# Designing a minibinder against a putative bacterial acetyltransferase

Target, a putative acetyltransferase from bacteria: MRTILHSHSGDMAEIFQLYSEASAYQKAKKTVVVWPEFERSLVEREIREKRQWKLLIDGEIACVWAITFSDEQIWEEKDNEISLYIHRIATKPKFRGHNFVKVIVAWAKNYALETGRRFVRLDTLGNNLKLIEHYTAAGFEFLGMFNLQNTDQLPAHYQGVPACLFEIDLQKKMFSDSQVSEKPAGIT

Starting binder: ERLPEARIEELVEQQGQIPIAPMTPRGIDYWADRNGFSDADLREYFERLAARYGGTERLRAAYEAVRAYRRAHPELRYRRRRRRAAR

This is the structural model for those sequences.
């Protein structure tokens, strides 16, 4: 049985275990991006503000992600008050290969509508065509790859790496989410 | 005003031919606007990209689709410029 819920403070240890496993996977695969150790206060704030989410499969955490409602450092003038941004999708290793990006995208579209938002957005780092195709197959429009102007207030893994920006505009067209295959998390 | 040639060359080297292939005309328009491209800069970018990596027919078609998109949406270019100038 699949259920999506807010993460709670009792989930902190498992959330950081998932981040550590994602980082280890990135190192083993020698990806352009390797997640740093994130601050615990970051996740504590997300939980307090009800922005940290978990997917349960038969009561077990299979995947976690966070959302924000602003992202001026990456999206600059395109950032607005009617956007929802998805960050740090981390899948438990035993569940890798499931189609969780499709599940998260479907959830995010509904959540955006329920909260009066028009755009669902995310970014990935580096030039990775398979990852770009993965997100476009999930219904995102690829807006291009950008050299970020000011990364001082972003996590260290953003430094020196271009960002790929992705967007779903809920008012513009019908979305096809039936053809998404899951890949290991590469978004930041 | 035109971008420095070195800036266009940097973007050509960074992008290669792969990132353009999955982009829509709307995406390319946004990308060009955010990078400060004039219409002449964008034409030069596509020409340099094709010369360096090939794919001339595909890139020409993509460029023409962006031109068609811009003709259909002139308000987007004007609004972005007006918003910046009005500040």
């Amino acid at each position: 049985m699949r259920t999506i819920l807010h993460s709670h403070s009792g989930d902190m240890a498992e959330i950081f275990q998932l981040y550590s496993e994602a980082s280890a996977y990135q190192k083993a695969k020698k990806t352009v991006v390797v997640w740093p150790e994130f601050e615990r206060s970051l996740v504590e704030r997300e939980i307090r503000e009800k922005r940290q989410w978990k997917l349960l499969i038969d009561g077990e955490i299979a995947c976690v992600w966070a959302i924000t409602f602003s992202d001026e450092q990456i999206w600059e003038e395109k950032d607005n008050e009617i956007s929802l941004y998805i960050h740090r999708i981390a899948t438990k290793p035993k569940f890798r290969g499931h189609n969780f990006v499709k599940v998260i995208v479907a959830w995010a579209k509904n959540y955006a509508l329920e909260t009066g938002r028009r755009f669902v957005r995310l970014d990935t780092l580096g030039n990775n065509l398979k990852l770009i195709e993965h997100y476009t197959a999930a219904g995102f429009e690829f807006l291009g790859m950008f050299n970020l102007q000011n990364t001082d207030q972003l996590p260290a893994h953003y430094q020196g790496v271009p960002a790929c920006l992705f967007e779903i505009d809920l008012q513009k067209k019908m979305f096809s989410d039936s053809q998404v295959s899951e890949k290991p998390a590469g978004i930041t | 005003e035109r971008l420095p040639e070195a800036r266009i060359e940097e973007l050509v080297e960074q992008q290669g031919q792969i990132p353009i292939a999955p982009m829509t005309p709307r995406g390319i328009d946004y990308w060009a606007d955010r990078n400060g491209f004039s219409d002449a800069d964008l034409r030069e970018y596509f020409e340099r990209l094709a010369a360096r990596y090939g794919g001339t027919e595909r890139l020409r078609a993509a460029y023409e689709a962006v031109r068609a998109y811009r003709r259909a949406h002139p308000e987007l270019r004007y609004r972005r410029r007006r918003r910046r100038a009005a500040r």

Every structure and outcome here is a computer prediction, and none comes from a laboratory measurement.

## Arginine 26 to methionine

Changing the binder's arginine 26 to methionine gives a variant that is less likely to bind, by the model. Arg26, in the third helix, forms salt bridges with the target's Glu141 and Glu167, although it also lies near the positive charge of the target's Lys78. Methionine rests against Glu141 and Leu143 but has no charge to pair with the glutamates. The salt bridges appear to be worth more than the new hydrophobic contact and the relief from repulsion together. The starting design remains the incumbent, the best design so far.

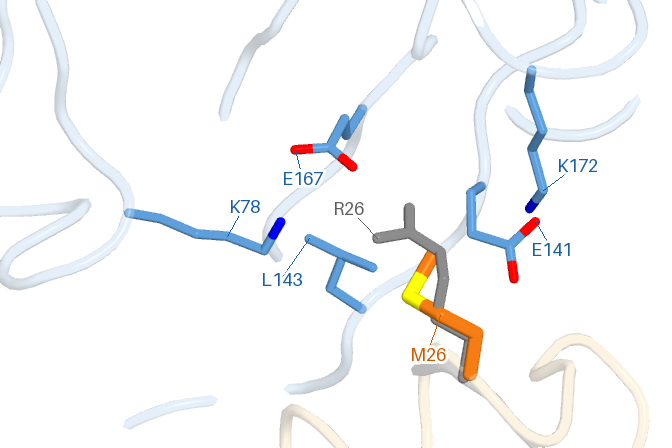
Arginine 26 to methionine near the target's Lys78, Glu141, Leu143 and Glu167, with the old side chain in gray, the new one in orange and target residues in blue. Dashes in these pictures mark polar contacts in a single prediction; some don't hold up in repeat predictions, and the text doesn't count them.

## Arginine 26 to glutamine

With arginine 26 changed to glutamine, computed binding goes down. Glutamine makes a hydrogen bond to the target's Lys172. Elsewhere, the backbone of the binder's Gly27 gains a hydrogen bond to the target's Glu141, and the binder's Arg83 comes against the target's Glu77. Both salt bridges at position 26 are gone, however, and neutral polar contacts seem a poor substitute. Arginine stays.

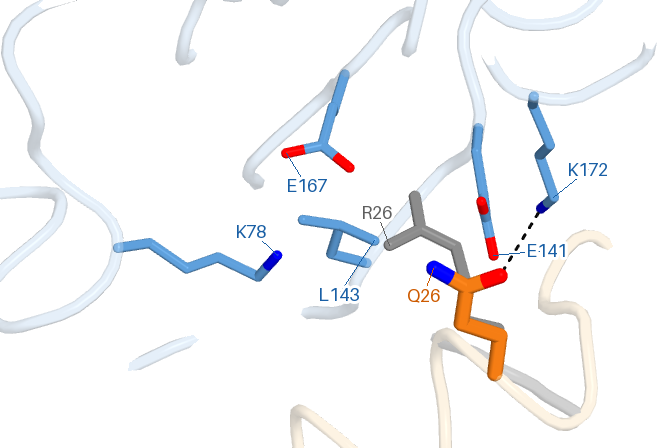
Arginine 26 to glutamine, with the target's Glu141, Glu167 and Lys172.

## Arginine 34 to methionine

The edit of arginine 34 to methionine is expected to hurt. Arg34 sits two turns farther along the third helix, where it forms a salt bridge with the target's Glu76, donates a hydrogen bond to the backbone of Ile74 and lies against Phe146. Methionine keeps the Phe146 contact and adds one with Lys78, but can make neither polar interaction.

The binder also shifts on the target. Its Arg26 loses the salt bridge to Glu141, and its Trp31 loses a hydrogen bond to the backbone of the target's Met145. This suggests that Arg34 helps position the whole helix. The incumbent is unchanged.

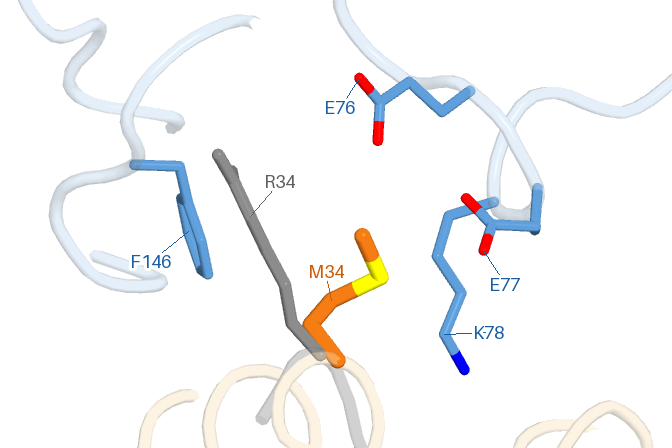
Arginine 34 to methionine beside the target's Glu76, Lys78 and Phe146, with the old binder laid onto the new pose.

## Arginine 26 to tryptophan

Replacing arginine 26 with tryptophan is computed to be strongly unfavorable. The model finds no reliable placement for this variant, so its contacts cannot be interpreted. One plausible reading is that tryptophan gives up the salt bridges to the target's Glu141 and Glu167, as methionine and glutamine do, and also brings a rigid ring that is harder to accommodate. The edit is dropped.

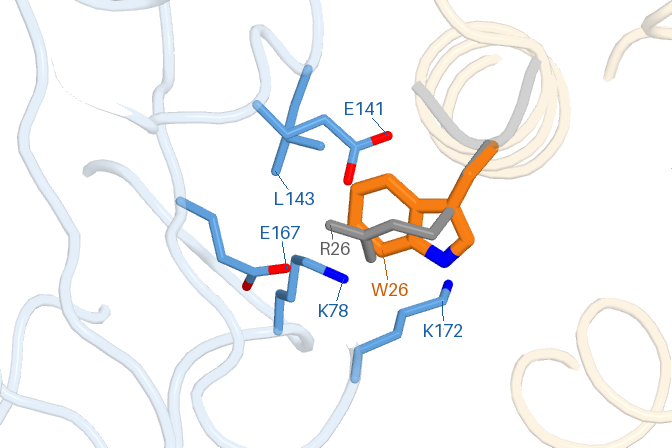
Arginine 26 to tryptophan near the target's Glu141, Leu143 and Glu167, with the variant laid onto the earlier design's pose.

## Arginine 34 to threonine

When arginine 34 becomes threonine, computed binding falls sharply. Like methionine, threonine touches the target's Lys78 and Phe146 in a shifted pose, without the links to Glu76 and the Ile74 backbone. The binder's Arg26 moves away from Lys78, but easing that repulsion does not rescue the variant. Threonine is short and branches close to the backbone, which suits a helix poorly and may add to the cost. The starting design is still the incumbent.

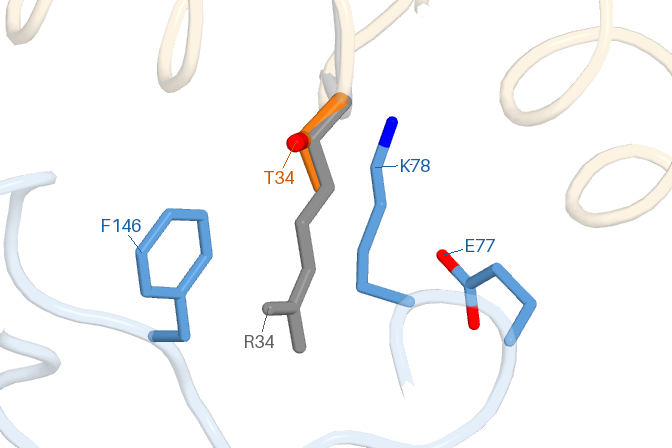
Arginine 34 to threonine beside the target's Glu77, Lys78 and Phe146, with the old binder laid onto the new pose.

## Glycine 27 to alanine

The edit of glycine 27 to alanine is expected to help. Gly27, in the third helix, only grazes the target's strand at Glu141, Phe142 and Leu143. Alanine adds a methyl group that settles against Leu143. It probably fills a small gap, and alanine also favors a helix more than glycine does. The gain comes even though the binder's Pro22 loses contact with the target's Ile132 and its Arg26 packs less closely against Glu141. This variant becomes the incumbent.

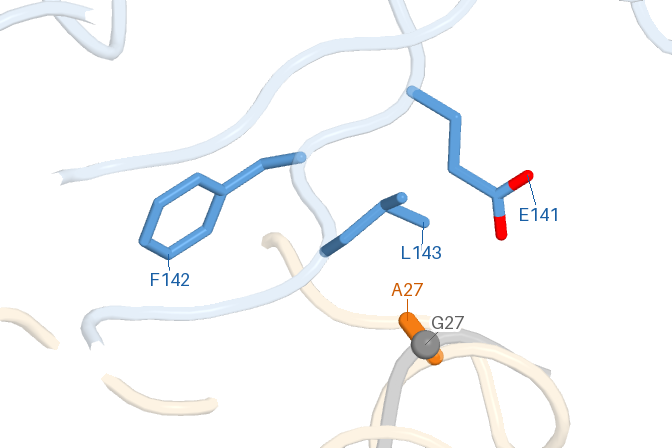
Glycine 27 to alanine, facing the target's Glu141, Phe142 and Leu143.

## Alanine 27 to isoleucine

Changing alanine 27 to isoleucine makes the binder much less likely to bind, by the model. The binder adopts a different pose, in which Ile27 leaves the target's Leu143 and meets Asn127, Ile132, Phe142 and Met145. These contacts belong to another arrangement, so they are not additions to the existing interface. The likely explanation is that a branched side chain cannot fit where the methyl group does. Alanine is retained.

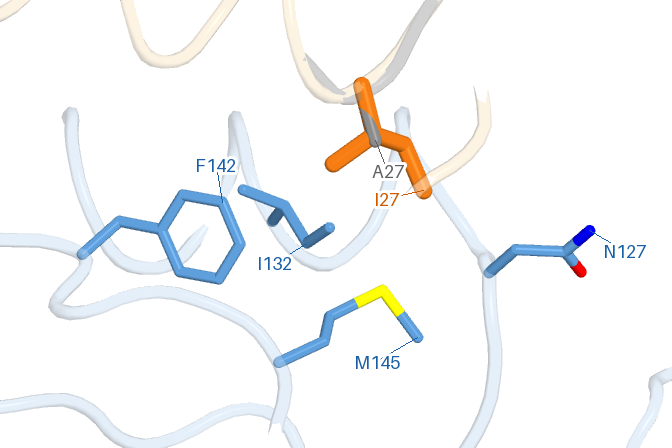
Alanine 27 to isoleucine with the target's Asn127, Ile132, Phe142 and Met145, the old binder laid onto the new pose.

## Valine 66 to tyrosine

With valine 66 changed to tyrosine, computed binding goes up. This position lies in the binder's fifth helix, and neither residue makes a lasting contact with the target, so the contacts do not explain the result. An effect on the binder's own fold is possible but unproven. Tyr66 joins Ala27 in the incumbent.

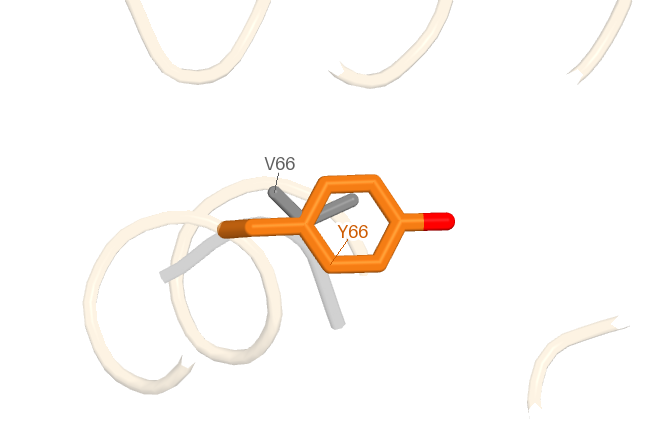
Valine 66 to tyrosine, with no target residue close enough to be drawn.

## Alanine 27 to serine

Substituting alanine 27 to serine is computed to be unfavorable. Serine keeps the contact with the target's Leu143 and adds hydrogen bonds to Glu141 and the backbone of Phe142, so the contacts alone do not account for the decline. Burying a hydroxyl means stripping away its water, a cost that new hydrogen bonds may not repay, and serine supports a helix less well than alanine. The incumbent keeps Ala27.

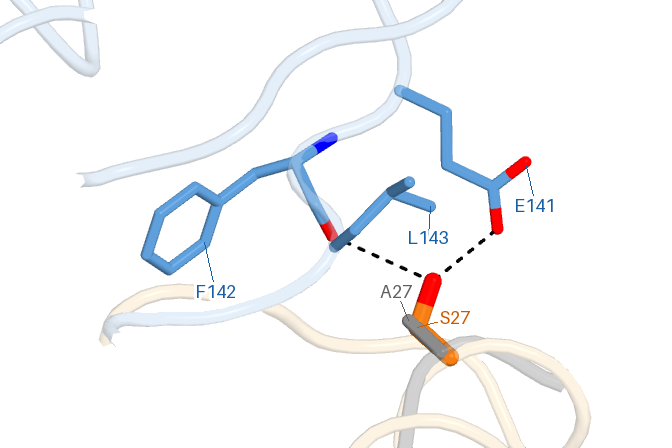
Alanine 27 to serine, next to the target's Glu141, Phe142 and Leu143.

## Proline 22 to methionine

The variant that changes proline 22 to methionine is more likely to bind, by the model. In the incumbent, Pro22 of the second helix only brushes the target's Phe142. The longer, flexible methionine reaches Leu129 and Ile132 on a target helix and also lies against Phe142. Covering this hydrophobic patch is the probable source of the gain, which survives the loss of a contact between the binder's Gln14 and the target's Pro162. Met22 is carried forward with Ala27 and Tyr66.

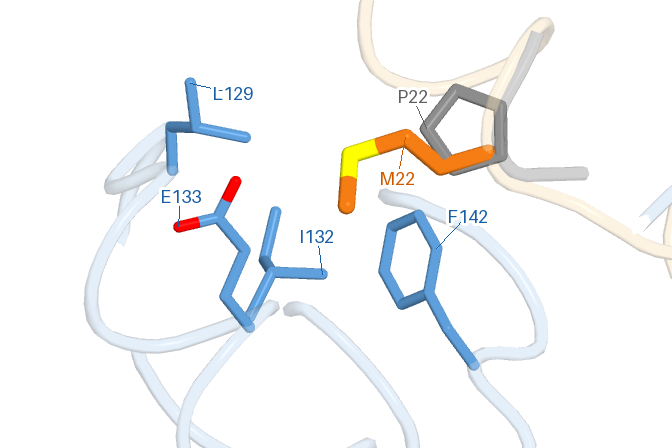
Proline 22 to methionine, with the target's Leu129, Ile132 and Phe142.

## Arginine 83 to glutamate

Turning arginine 83 to glutamate is expected to hurt. Arg83, in the binder's sixth helix, forms a salt bridge with the target's Glu77 in the incumbent. Glutamate instead places a negative charge beside that acidic residue. Exchanging attraction for repulsion is a ready explanation, though this variant cannot separate the two effects. Arg83 stays.

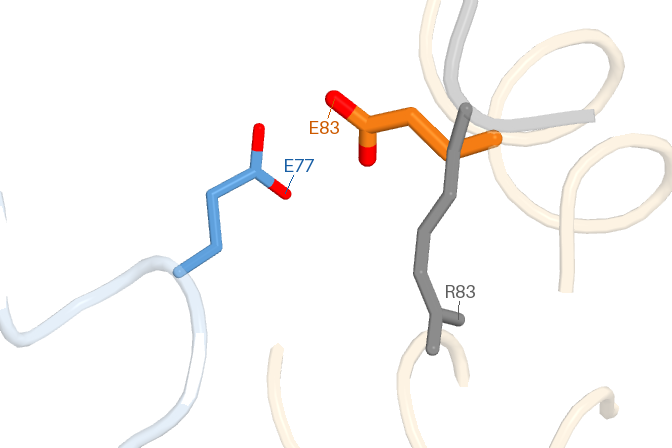
Arginine 83 to glutamate, opposite the target's Glu77.

## Arginine 7 to methionine

After the edit of arginine 7 to methionine, computed binding is about the same. Arg7, in the first helix, has only a glancing contact with the target's Asn147, and methionine has no consistent partner on the target. The binder's Met22 picks up a contact with the target's Glu133, to no evident benefit. An arginine without an acidic partner at the interface seems to matter little, and the incumbent stands.

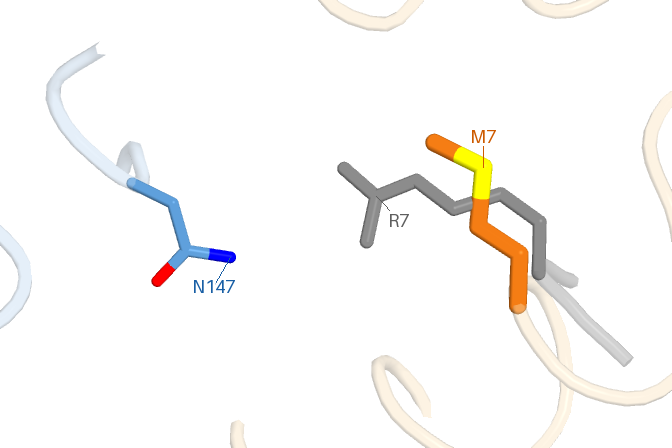
Arginine 7 to methionine, near the target's Asn147.

## Arginine 34 to phenylalanine

Changing arginine 34 to phenylalanine sends computed binding far down. The ring meets the target's Phe146, but the salt bridge to Glu76 and the hydrogen bond to the Ile74 backbone disappear, and the pose shifts. The binder's Tyr30 and Trp31 lose contact with the target's Leu143 and Gly144, respectively. New contacts from the binder's Gln14 to Pro162 and from its Met22 to Glu133 do not compensate.

Methionine, threonine and phenylalanine all touch Phe146, yet all displace the binder, which points to arginine's polar tip as the anchor. Arg34 is retained.

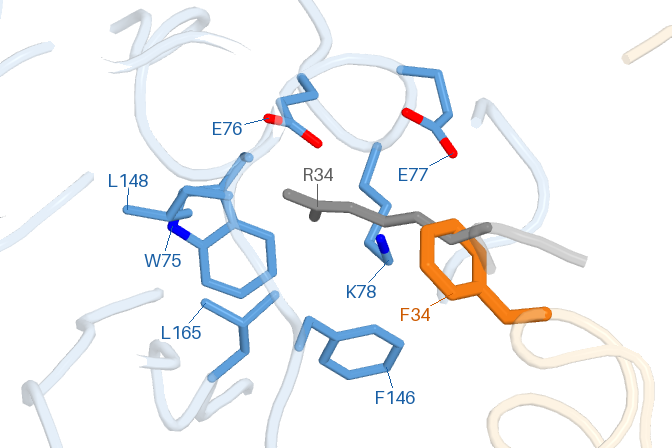
Arginine 34 to phenylalanine, among the target's Trp75, Glu76, Lys78 and Phe146.

## Alanine 27 to leucine

The edit of alanine 27 to leucine is expected to hurt severely. Alanine sits against the target's Leu143, whereas the leucine variant yields no trustworthy pose. Leucine is well suited to helices, so its size is the likelier problem, in keeping with the isoleucine result. The incumbent is unchanged.

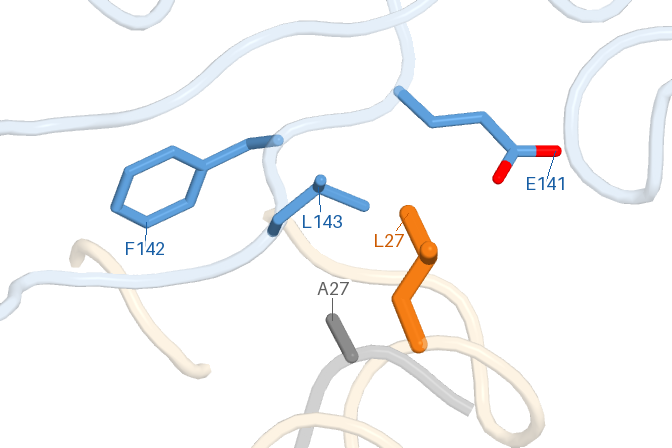
Alanine 27 to leucine, with the target's Glu141, Phe142 and Leu143.

## Methionine 22 to phenylalanine

Changing methionine 22 to phenylalanine is computed to be roughly neutral. Phenylalanine keeps the contacts with the target's Leu129, Ile132 and Phe142 and extends to Glu133 and Ile187, while the binder's Ile18 gains a contact with Leu129. The patch apparently accepts either hydrophobic side chain, and covering more surface brings no predicted advantage. Met22 remains.

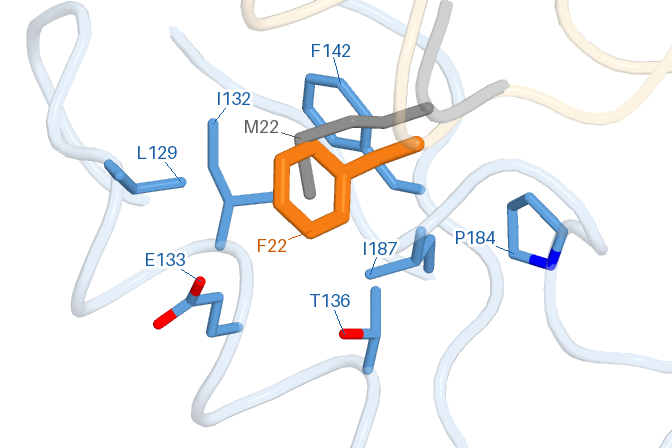
Methionine 22 to phenylalanine, with the target's Leu129, Ile132, Glu133, Phe142 and Ile187.

## The resulting design

The best design overall has this sequence: ERLPEARIEELVEQQGQIPIAMMTPRAIDYWADRNGFSDADLREYFERLAARYGGTERLRAAYEAYRAYRRAHPELRYRRRRRRAAR

It carries glycine 27 to alanine, valine 66 to tyrosine and proline 22 to methionine. By the model, it is far more likely to bind than the starting design, and its interface is predicted with confidence.

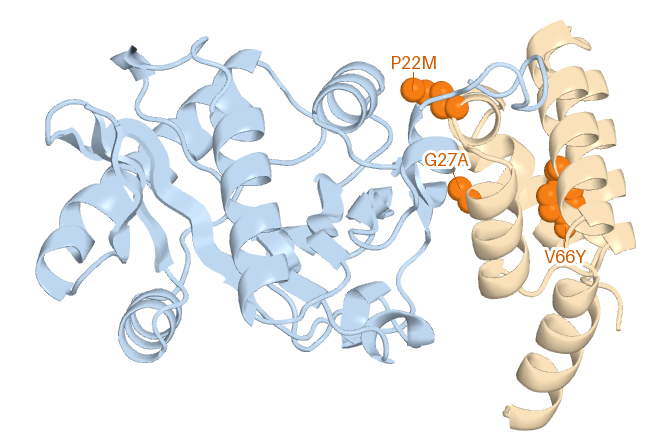
The whole final complex, with the target in pale blue, the binder in pale orange and the side chains that differ from the start as orange spheres.

## What this target wants from a binder

The predictions favor a binder that lies along the target's strand from Glu141 to Phe146. The binder's Met23, Tyr30 and Trp31 cover this stretch, Thr24 hydrogen bonds to Glu141, Gln15 and Trp31 to the Met145 backbone, and Gln14 to the neighboring Asn147. None of these binder residues is edited, so their importance is inferred from structure alone.

Around that core, the predictions favor arginines that meet the target's glutamates: Arg26 with Glu141 and Glu167, Arg34 with Glu76 and the Ile74 backbone, and Arg83 with Glu77. They favor a small nonpolar alanine at binder position 27, against Leu143, and a larger hydrophobic residue, methionine or phenylalanine, at position 22, over Leu129, Ile132 and Phe142. Tyr66 is favored for reasons the interface does not reveal.

The changes to avoid, by the model, are removing the charge at binder position 26 or 34, reversing it at 83, and placing a bulky or polar side chain at 27.